# Mutating a minibinder against TonB

The target was the protein TonB.

Target sequence: MLIYIHGIGVFMKKGFIGTIFLCGMLLGCSSSAKNPQPKLLYSPNPAYPYYALANRIEGGVAVRYNVGVDGKISKLWILKSEPQHLFDSAVIAAMAQWRYEANKPTQGLTKTIYFKLQAPSD

Starting binder sequence: SEEERKKKLRRLLFYIATAIRKGAKNPEKYYDEYIGPAKEYFLKYFDQKKFNKALLLLHQKYVEAKKNGEDDLEKILEELVKEVLQ

Structure prediction before any mutation:
Amino acid sequence: MLIYIHGIGVFMKKGFIGTIFLCGMLLGCSSSAKNPQPKLLYSPNPAYPYYALANRIEGGVAVRYNVGVDGKISKLWILKSEPQHLFDSAVIAAMAQWRYEANKPTQGLTKTIYFKLQAPSD
Amino acid sequence: SEEERKKKLRRLLFYIATAIRKGAKNPEKYYDEYIGPAKEYFLKYFDQKKFNKALLLLHQKYVEAKKNGEDDLEKILEELVKEVLQ
Repeated sequence: MLIYIHGIGVFMKKGFIGTIFLCGMLLGCSSSAKNPQPKLLYSPNPAYPYYALANRIEGGVAVRYNVGVDGKISKLWILKSEPQHLFDSAVIAAMAQWRYEANKPTQGLTKTIYFKLQAPSD
Repeated sequence: SEEERKKKLRRLLFYIATAIRKGAKNPEKYYDEYIGPAKEYFLKYFDQKKFNKALLLLHQKYVEAKKNGEDDLEKILEELVKEVLQ
């Protein structure tokens, strides 16, 4: 009788509780199953282009990129560049040297690289 | 023709590789005196997307070659012609 009563309670609510439980478990799994991104191990900064430095031009480059199985950037897109084209080559040259941890290929990473003039050290 | 297109691309890639090598010796001249003219020539024949891809790959190969003490620029250029044209 006790086993049957517990069975009835579980069955009658199984569909409804199962739906809520499944949604809760899916949300929980999504939260606990965070997408492990590869660690960035080596990331030299872009060199400031001399023309831009000499003329005190600041700006930035927004990129989208993929990381390959070897931890190198496998593909790179310039999403936005301000001033247009001025800093692109510096960013690409630096990011070509970037190394992520291996065996964690990842697509669609984004980053914005800023070029700011620093005041002389006081 | 496709053969002429490949030969032109190889020559342009050689100019970019030369700019990278000269830039390593004279970093302050890299962007405006070396890579800038090479980019301008490249863009007469191919688009900005192909230039960015070529620049990425050449910098990666240049760094890798320096680390290993072994590179064959002609072999690298052969591989890159194929990759850039994809």

All structures and binding outcomes here were computed predictions, untested by experiment.

## 1. L13A, K53N and I76M

The predicted effect of L13A, K53N and I76M on binding was favorable relative to the starting design. In binder helix 3, K53 had made no stable contact, whereas the shorter, neutral N53 hydrogen-bonded to the backbone of TonB L76. Binder L56 also gained packing against TonB K75, and binder K49 came near that same positive residue.

Positions 13 and 76, in binder helices 1 and 4, had no lasting target contact before or after. The hydrogen bond was thus a plausible source of the gain, although K53N was not tested alone. This mutant became the running best.

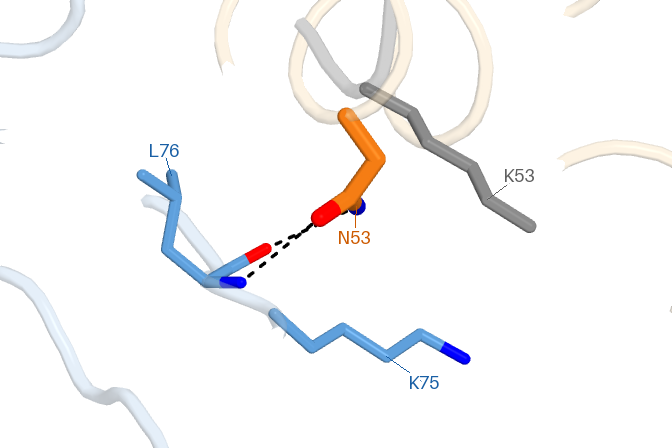
K53N beside TonB K75 and L76, with the old side chain in gray, the new one in orange and target residues in blue. Dashes in these pictures mark polar contacts in a single prediction; some don't hold up in repeat predictions, and the text doesn't count them.

## 2. Y31N, H59L and Q60L

Following Y31N, H59L and Q60L, the binder was expected to bind far less tightly than the running best. The ring of Y31, in binder helix 2, had covered TonB P49, S89 and A90, but the smaller asparagine reached only P49. In binder helix 3, L59 added contact with TonB I92, while L60, lacking an amide, lost the hydrogen bond to the TonB I73 backbone.

Binder N53 also lost its backbone bond. New contacts from binder Y30 to TonB A93 and from binder D32 to TonB Y51 apparently did not compensate, and the mutations were dropped.

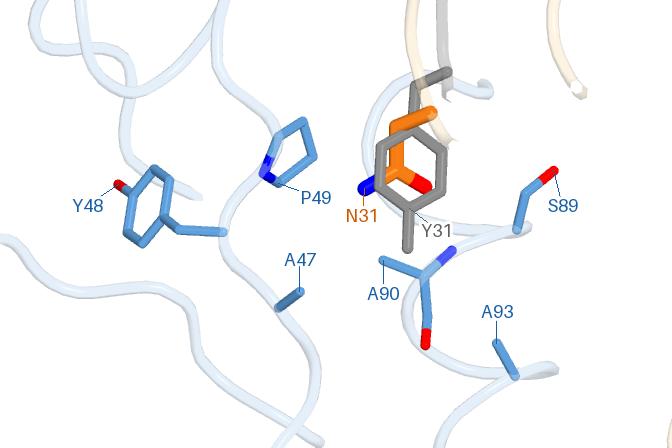
Y31N with nearby TonB residues, including P49, S89 and A90.

## 3. F51S, L55S and L56Q

The mutant carrying F51S, L55S and L56Q was predicted to be strongly affinity-lowering. In binder helix 3, F51 had grazed TonB S89, L55 had rested on TonB S89 and I92, and L56 had nestled among TonB I73, K75, L76, I92 and A96.

The mutant could not be placed reliably on the target, so its contacts were unknown. Making these side chains polar probably removed the hydrophobic surface that held the helix in place. None was kept.

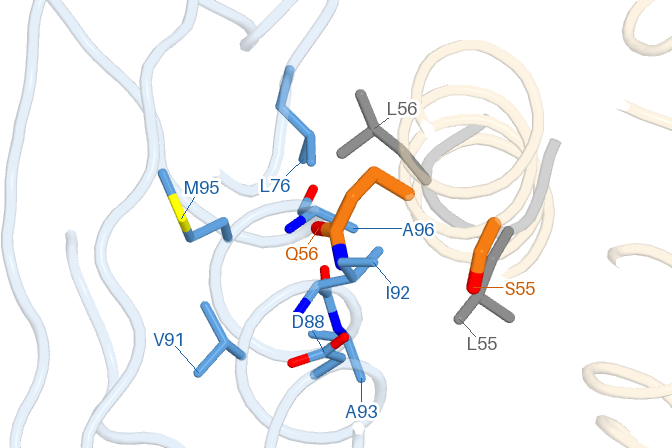
L56Q and L55S overlaid on the earlier design's pose, near TonB L76, I92, A93 and A96.

## 4. K50L

Modelling suggested that K50L enhanced recognition of the target. Neither lysine nor leucine at this site in binder helix 3 touched TonB consistently, so contacts did not explain the gain. Leucine may have steadied the helix, or the loss of a positive charge may have helped near TonB's lysines. K50L joined the mutations from mutant 1 in the running best.

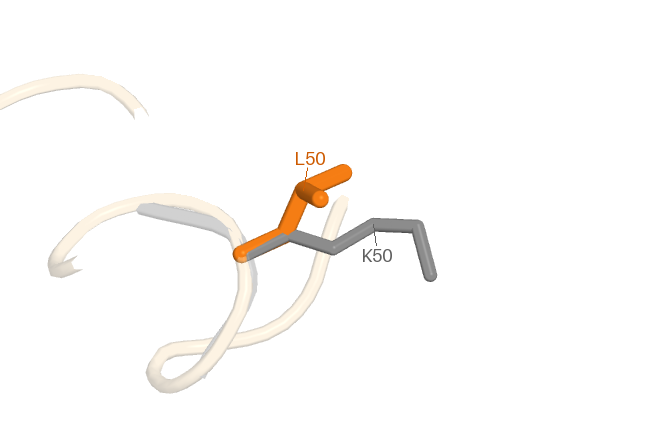
K50L, with no target residue close enough to be drawn.

## 5. Q60E

The computed effect of Q60E on binding was roughly null. Glutamate still lay against TonB A96 but, lacking glutamine's amide donor, lost the hydrogen bond to the TonB I73 backbone. Binder K49 also no longer sat near TonB K75. Either the bond mattered little or reduced repulsion offset its loss. The running best retained Q60.

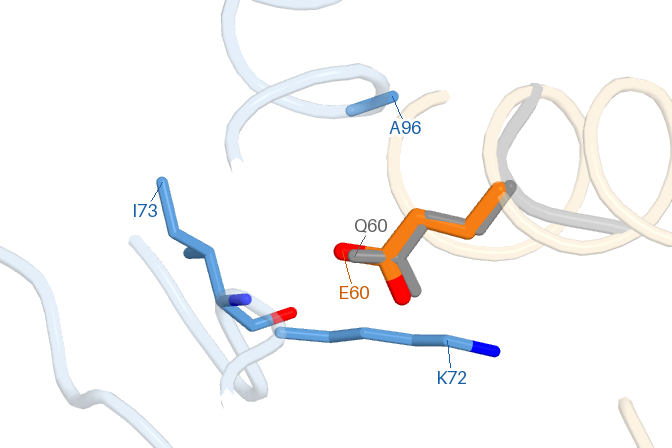
Q60E with TonB K72, I73 and A96.

## 6. Y31N, K49R and F51V

With Y31N, K49R and F51V, the binder was predicted to hold TonB less tightly. Binder N31 again kept TonB P49 while giving up S89 and A90. In binder helix 3, R49 preserved packing on TonB W77 without the close approach to K75, and V51 lost the faint touch on TonB S89.

Binder K39 gained a hydrogen bond to TonB S89. Losing the tyrosine ring was a likely cost, though it was not isolated, and the mutant was set aside.

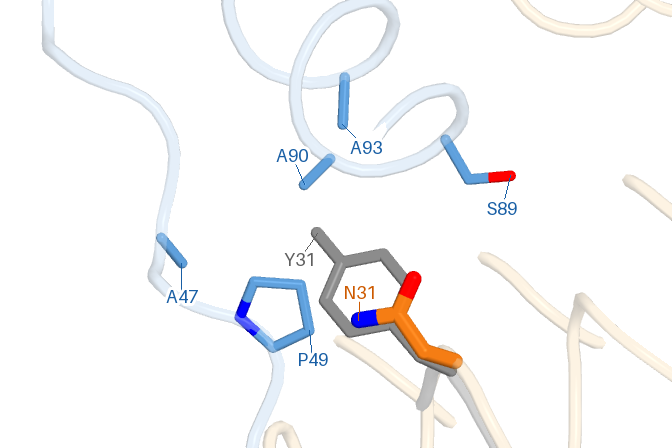
Y31N with TonB A47, P49, S89, A90 and A93.

## 7. K39E

Mutant K39E was modelled as roughly affinity-preserving. In binder helix 2, lysine had only brushed TonB H85, whereas glutamate formed a hydrogen bond with it. Polar groups give up bonds to water when they pair, which may explain why the new contact brought no clear benefit. The mutation was not carried forward.

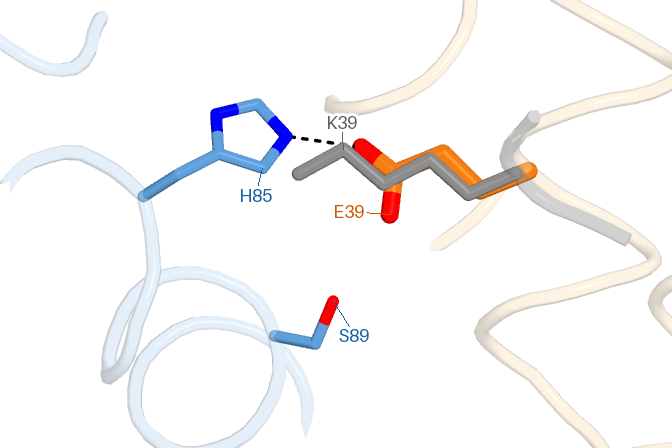
K39E with TonB H85 and S89.

## 8. L56K

The model indicated that L56K severely hindered recognition of TonB. Leucine had fitted against TonB I73, K75, L76 and A96, and with lysine no dependable bound arrangement emerged. A positive charge was probably costly to bury in this largely nonpolar patch, especially beside TonB K75. As a lone mutation, this pointed directly to the importance of binder L56, which stayed.

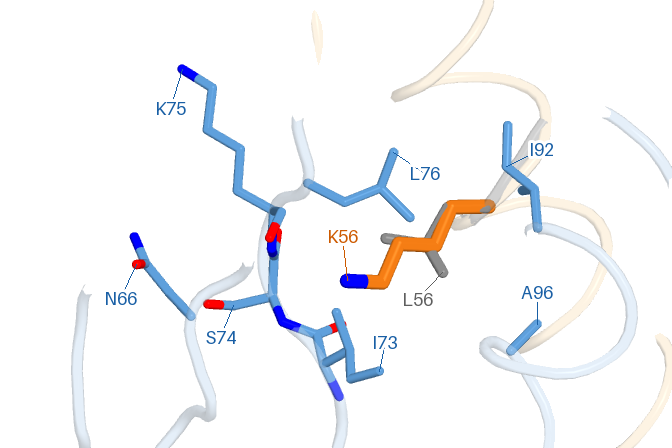
L56K overlaid on the earlier design's pose, near TonB I73, K75, L76, I92 and A96.

## 9. Y31H, N53Q and H59I

Together, Y31H, N53Q and H59I had an unfavorable predicted effect on binding. Binder H31, although aromatic, kept only TonB P49 of the tyrosine's partners. The longer binder Q53 still touched TonB K75 but bonded to the backbone of S74 instead of L76. Binder I59 preserved contact with TonB A93 and A96.

Elsewhere, binder K49 left TonB K75 and W77, and binder E64 gained packing against TonB K72. The loss could not be assigned to any one mutation, and all were discarded.

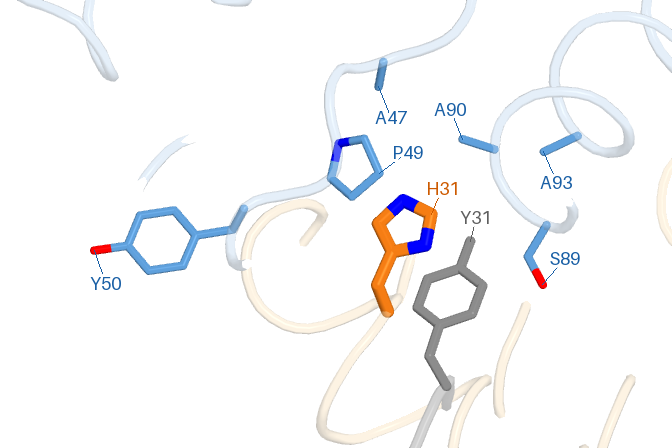
Y31H with TonB residues including P49, Y50, S89 and A90.

## 10. H59F

After H59F, the binder was expected to bind less tightly than the running best. Phenylalanine kept histidine's contacts with TonB A93 and A96 and added Q97, so lost contacts could not account for the result. This spot on the TonB helix may have suited a smaller, more polar ring. H59 was retained.

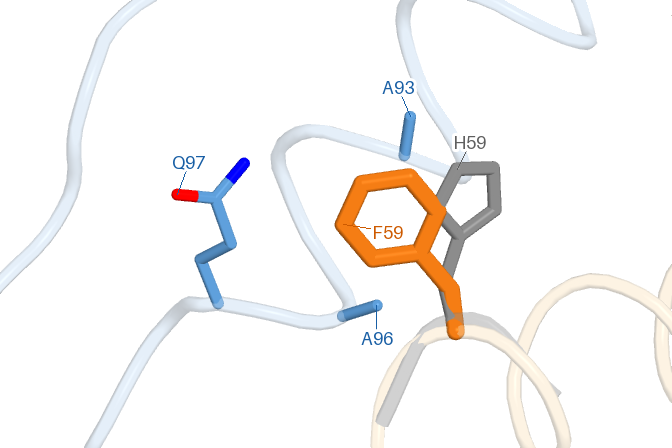
H59F with TonB A93, A96 and Q97.

## 11. E28Q, Q60K and E70K

The combination of E28Q, Q60K and E70K was predicted to leave affinity about the same. In binder helix 2, Q28 leaned on TonB Y50 as glutamate had. Binder K60 kept both the TonB A96 contact and the I73 backbone bond, and added packing on TonB K72. Binder loop position 70 made no steady contact in either form.

Binder K49 lost its contacts with TonB K75 and W77, suggesting that they were dispensable. The running best was unchanged.

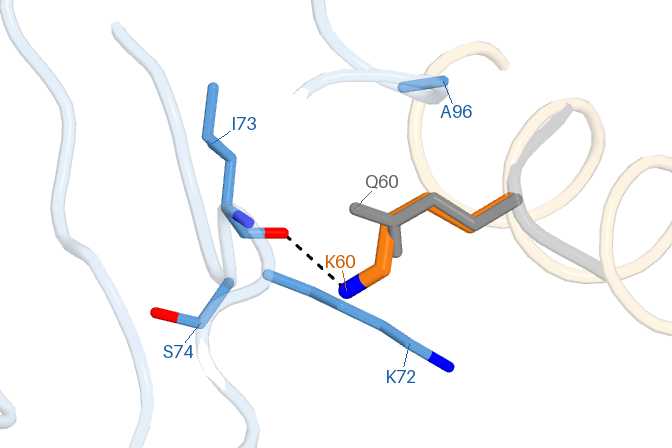
Q60K with TonB K72, I73, S74 and A96.

## 12. E28V, N53H and L56Y

Modelling suggested that E28V, N53H and L56Y greatly impaired recognition. Previously, binder E28 had touched TonB Y50, binder N53 had bonded to the TonB L76 backbone, and binder L56 had filled the patch around TonB I73. The mutant gave no trustworthy complex for comparison. Tyrosine may have been too bulky for the leucine's site, though the other mutations could have contributed. None was adopted.

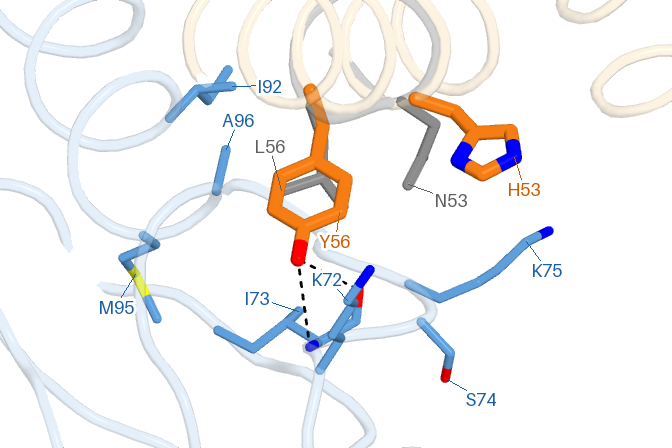
L56Y and N53H with TonB residues including I73, K75, I92 and A96.

## 13. N52E, L56F and Q60E

The computed effect of N52E, L56F and Q60E on binding was highly unfavorable. In binder helix 3, E52 kept asparagine's contact with TonB I92 and added I78, but brought a negative charge near TonB D88. Binder F56 stayed in the hydrophobic patch, trading TonB K75 for I92, while binder E60 only skimmed the target.

Binder N53 lost its backbone bond, and binder K49 left TonB K75 and W77. Since Q60E alone had been neutral, repulsion at position 52 or bulk at position 56 seemed the likelier cause. The mutant was dropped.

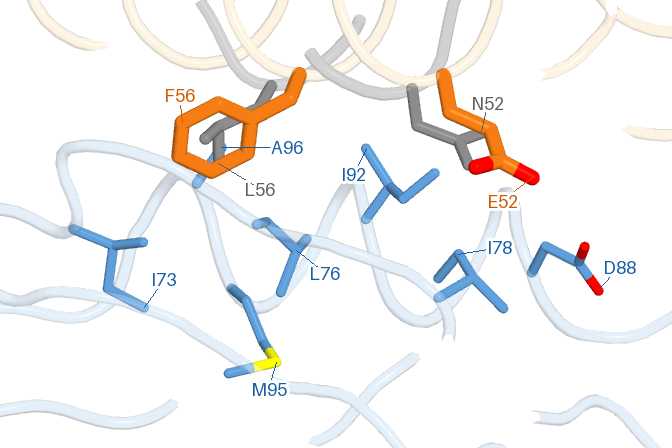
L56F and N52E with TonB residues including I73, L76, I78, D88 and I92.

## 14. L55T

Following L55T, the binder was predicted to bind much less tightly. Leucine had lain against TonB S89 and I92. With threonine, the binder shifted on the target, leaving T55 in only glancing contact with TonB Y50 and Y51. Binder L56 lost TonB L76, and binder K49 lost TonB K75 and W77.

Threonine is shorter, more polar and less suited to helices, so the shift suggested that L55 had helped seat helix 3. Leucine was kept.

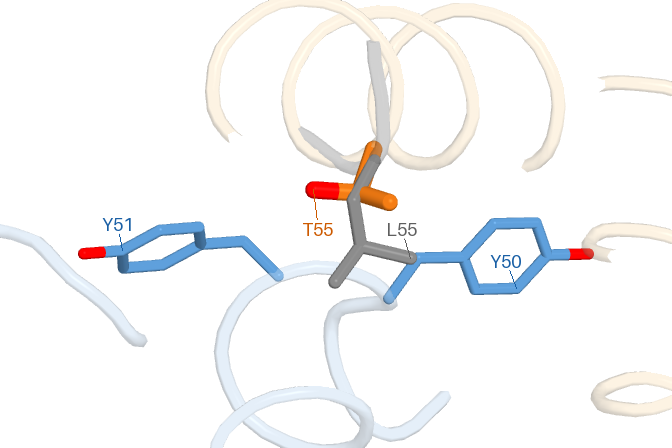
L55T with TonB Y50 and Y51, the old binder overlaid on the new pose.

## 15. F51I, N53G and L56R

The mutant with F51I, N53G and L56R was modelled as sharply affinity-lowering. No reliable placement on TonB was found. Binder F51 had made only slight contact with TonB S89, but glycine removed the side chain that had bonded to TonB L76, and arginine put a charge where leucine had met nonpolar residues. Given the result for L56K, that charge may have been enough. The running best stood.

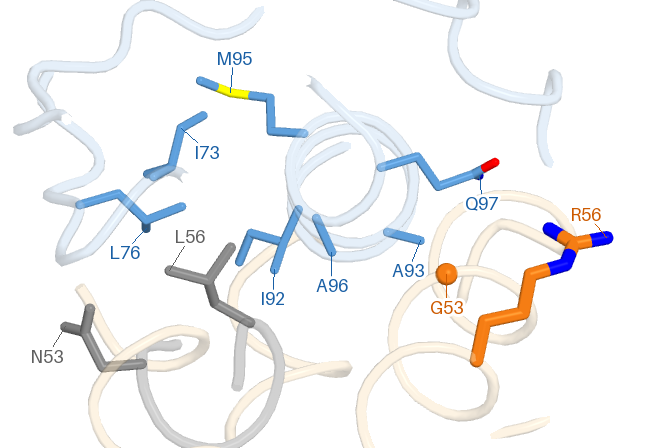
L56R and N53G overlaid on the earlier design's pose, near TonB I73, L76, I92 and A96.

## 16. K39L, N52M and N53G

According to the model, K39L, N52M and N53G strongly hindered recognition. Binder K39 had lightly touched TonB H85, binder N52 had met TonB I92, and binder N53 had engaged TonB K75 and L76. The mutant's bound position was uncertain even though binder L55 and L56 remained. Glycine could have both removed a hydrogen bond and loosened helix 3, but its share was not isolated. These mutations were left behind.

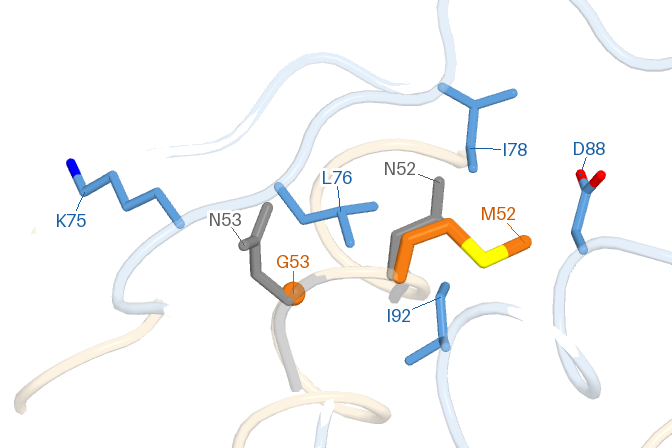
N52M and N53G with TonB K75, L76, I78, D88 and I92.

## 17. E28A, P37K and N53K

The predicted effect of E28A, P37K and N53K on binding was unfavorable. In binder helix 2, A28 still touched TonB Y50, and position 37 had no stable target contact before or after. Restoring binder K53 removed the packing on TonB K75 and the bond to the L76 backbone. Binder L56 also lost TonB L76, and binder K49 left TonB K75 and W77.

This supported a role for N53, although replacing a proline could also have altered the binder's shape. The mutant was not kept.

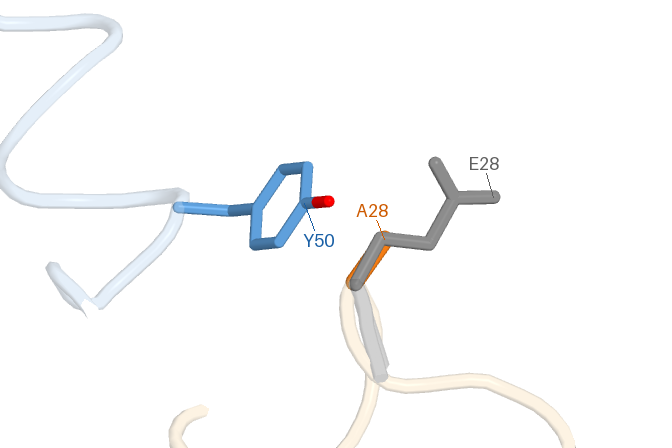
E28A with TonB Y50.

## The final design and what TonB wanted

The overall best was mutant 4, carrying L13A, K50L, K53N and I76M. It was predicted to bind far better than the starting design, with a confidently modelled interface.

Final binder sequence: SEEERKKKLRRLAFYIATAIRKGAKNPEKYYDEYIGPAKEYFLKYFDQKLFNNALLLLHQKYVEAKKNGEDDLEKMLEELVKEVLQ

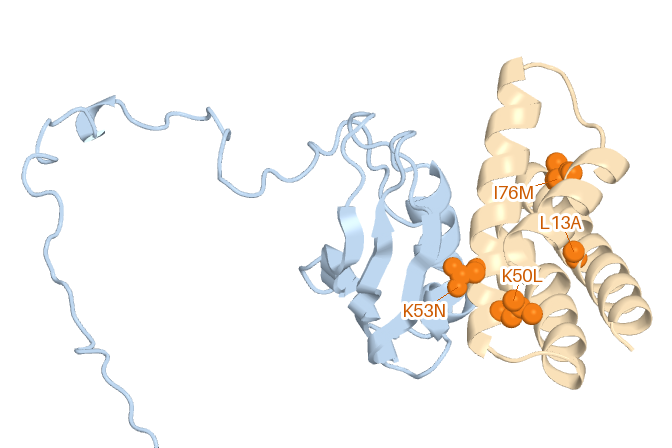
The whole final complex, with TonB in pale blue, the binder in pale orange and side chains that differ from the start as orange spheres.

The predictions favored an interface built on the leucines of binder helix 3, with L55 against TonB S89 and I92, and L56 against TonB I73, K75, L76 and A96. Beside them, histidine was preferred to phenylalanine at binder position 59, and leucine to lysine at position 50 despite its lack of steady contact. Combined mutations gave less direct support for asparagine at binder position 53, bonding to the TonB L76 backbone, and for tyrosine at binder position 31, spanning TonB P49, S89 and A90.

The predictions argued against small polar residues at binder position 55 and against charged, polar or aromatic ones at 56. More tentatively, they disfavored smaller side chains at 31, glycine at 53, and a negative charge at 52 near TonB D88. Binder positions 28, 39 and 60 tolerated some polar substitutions, but extra contacts at 39 and 60 brought no predicted gain in binding.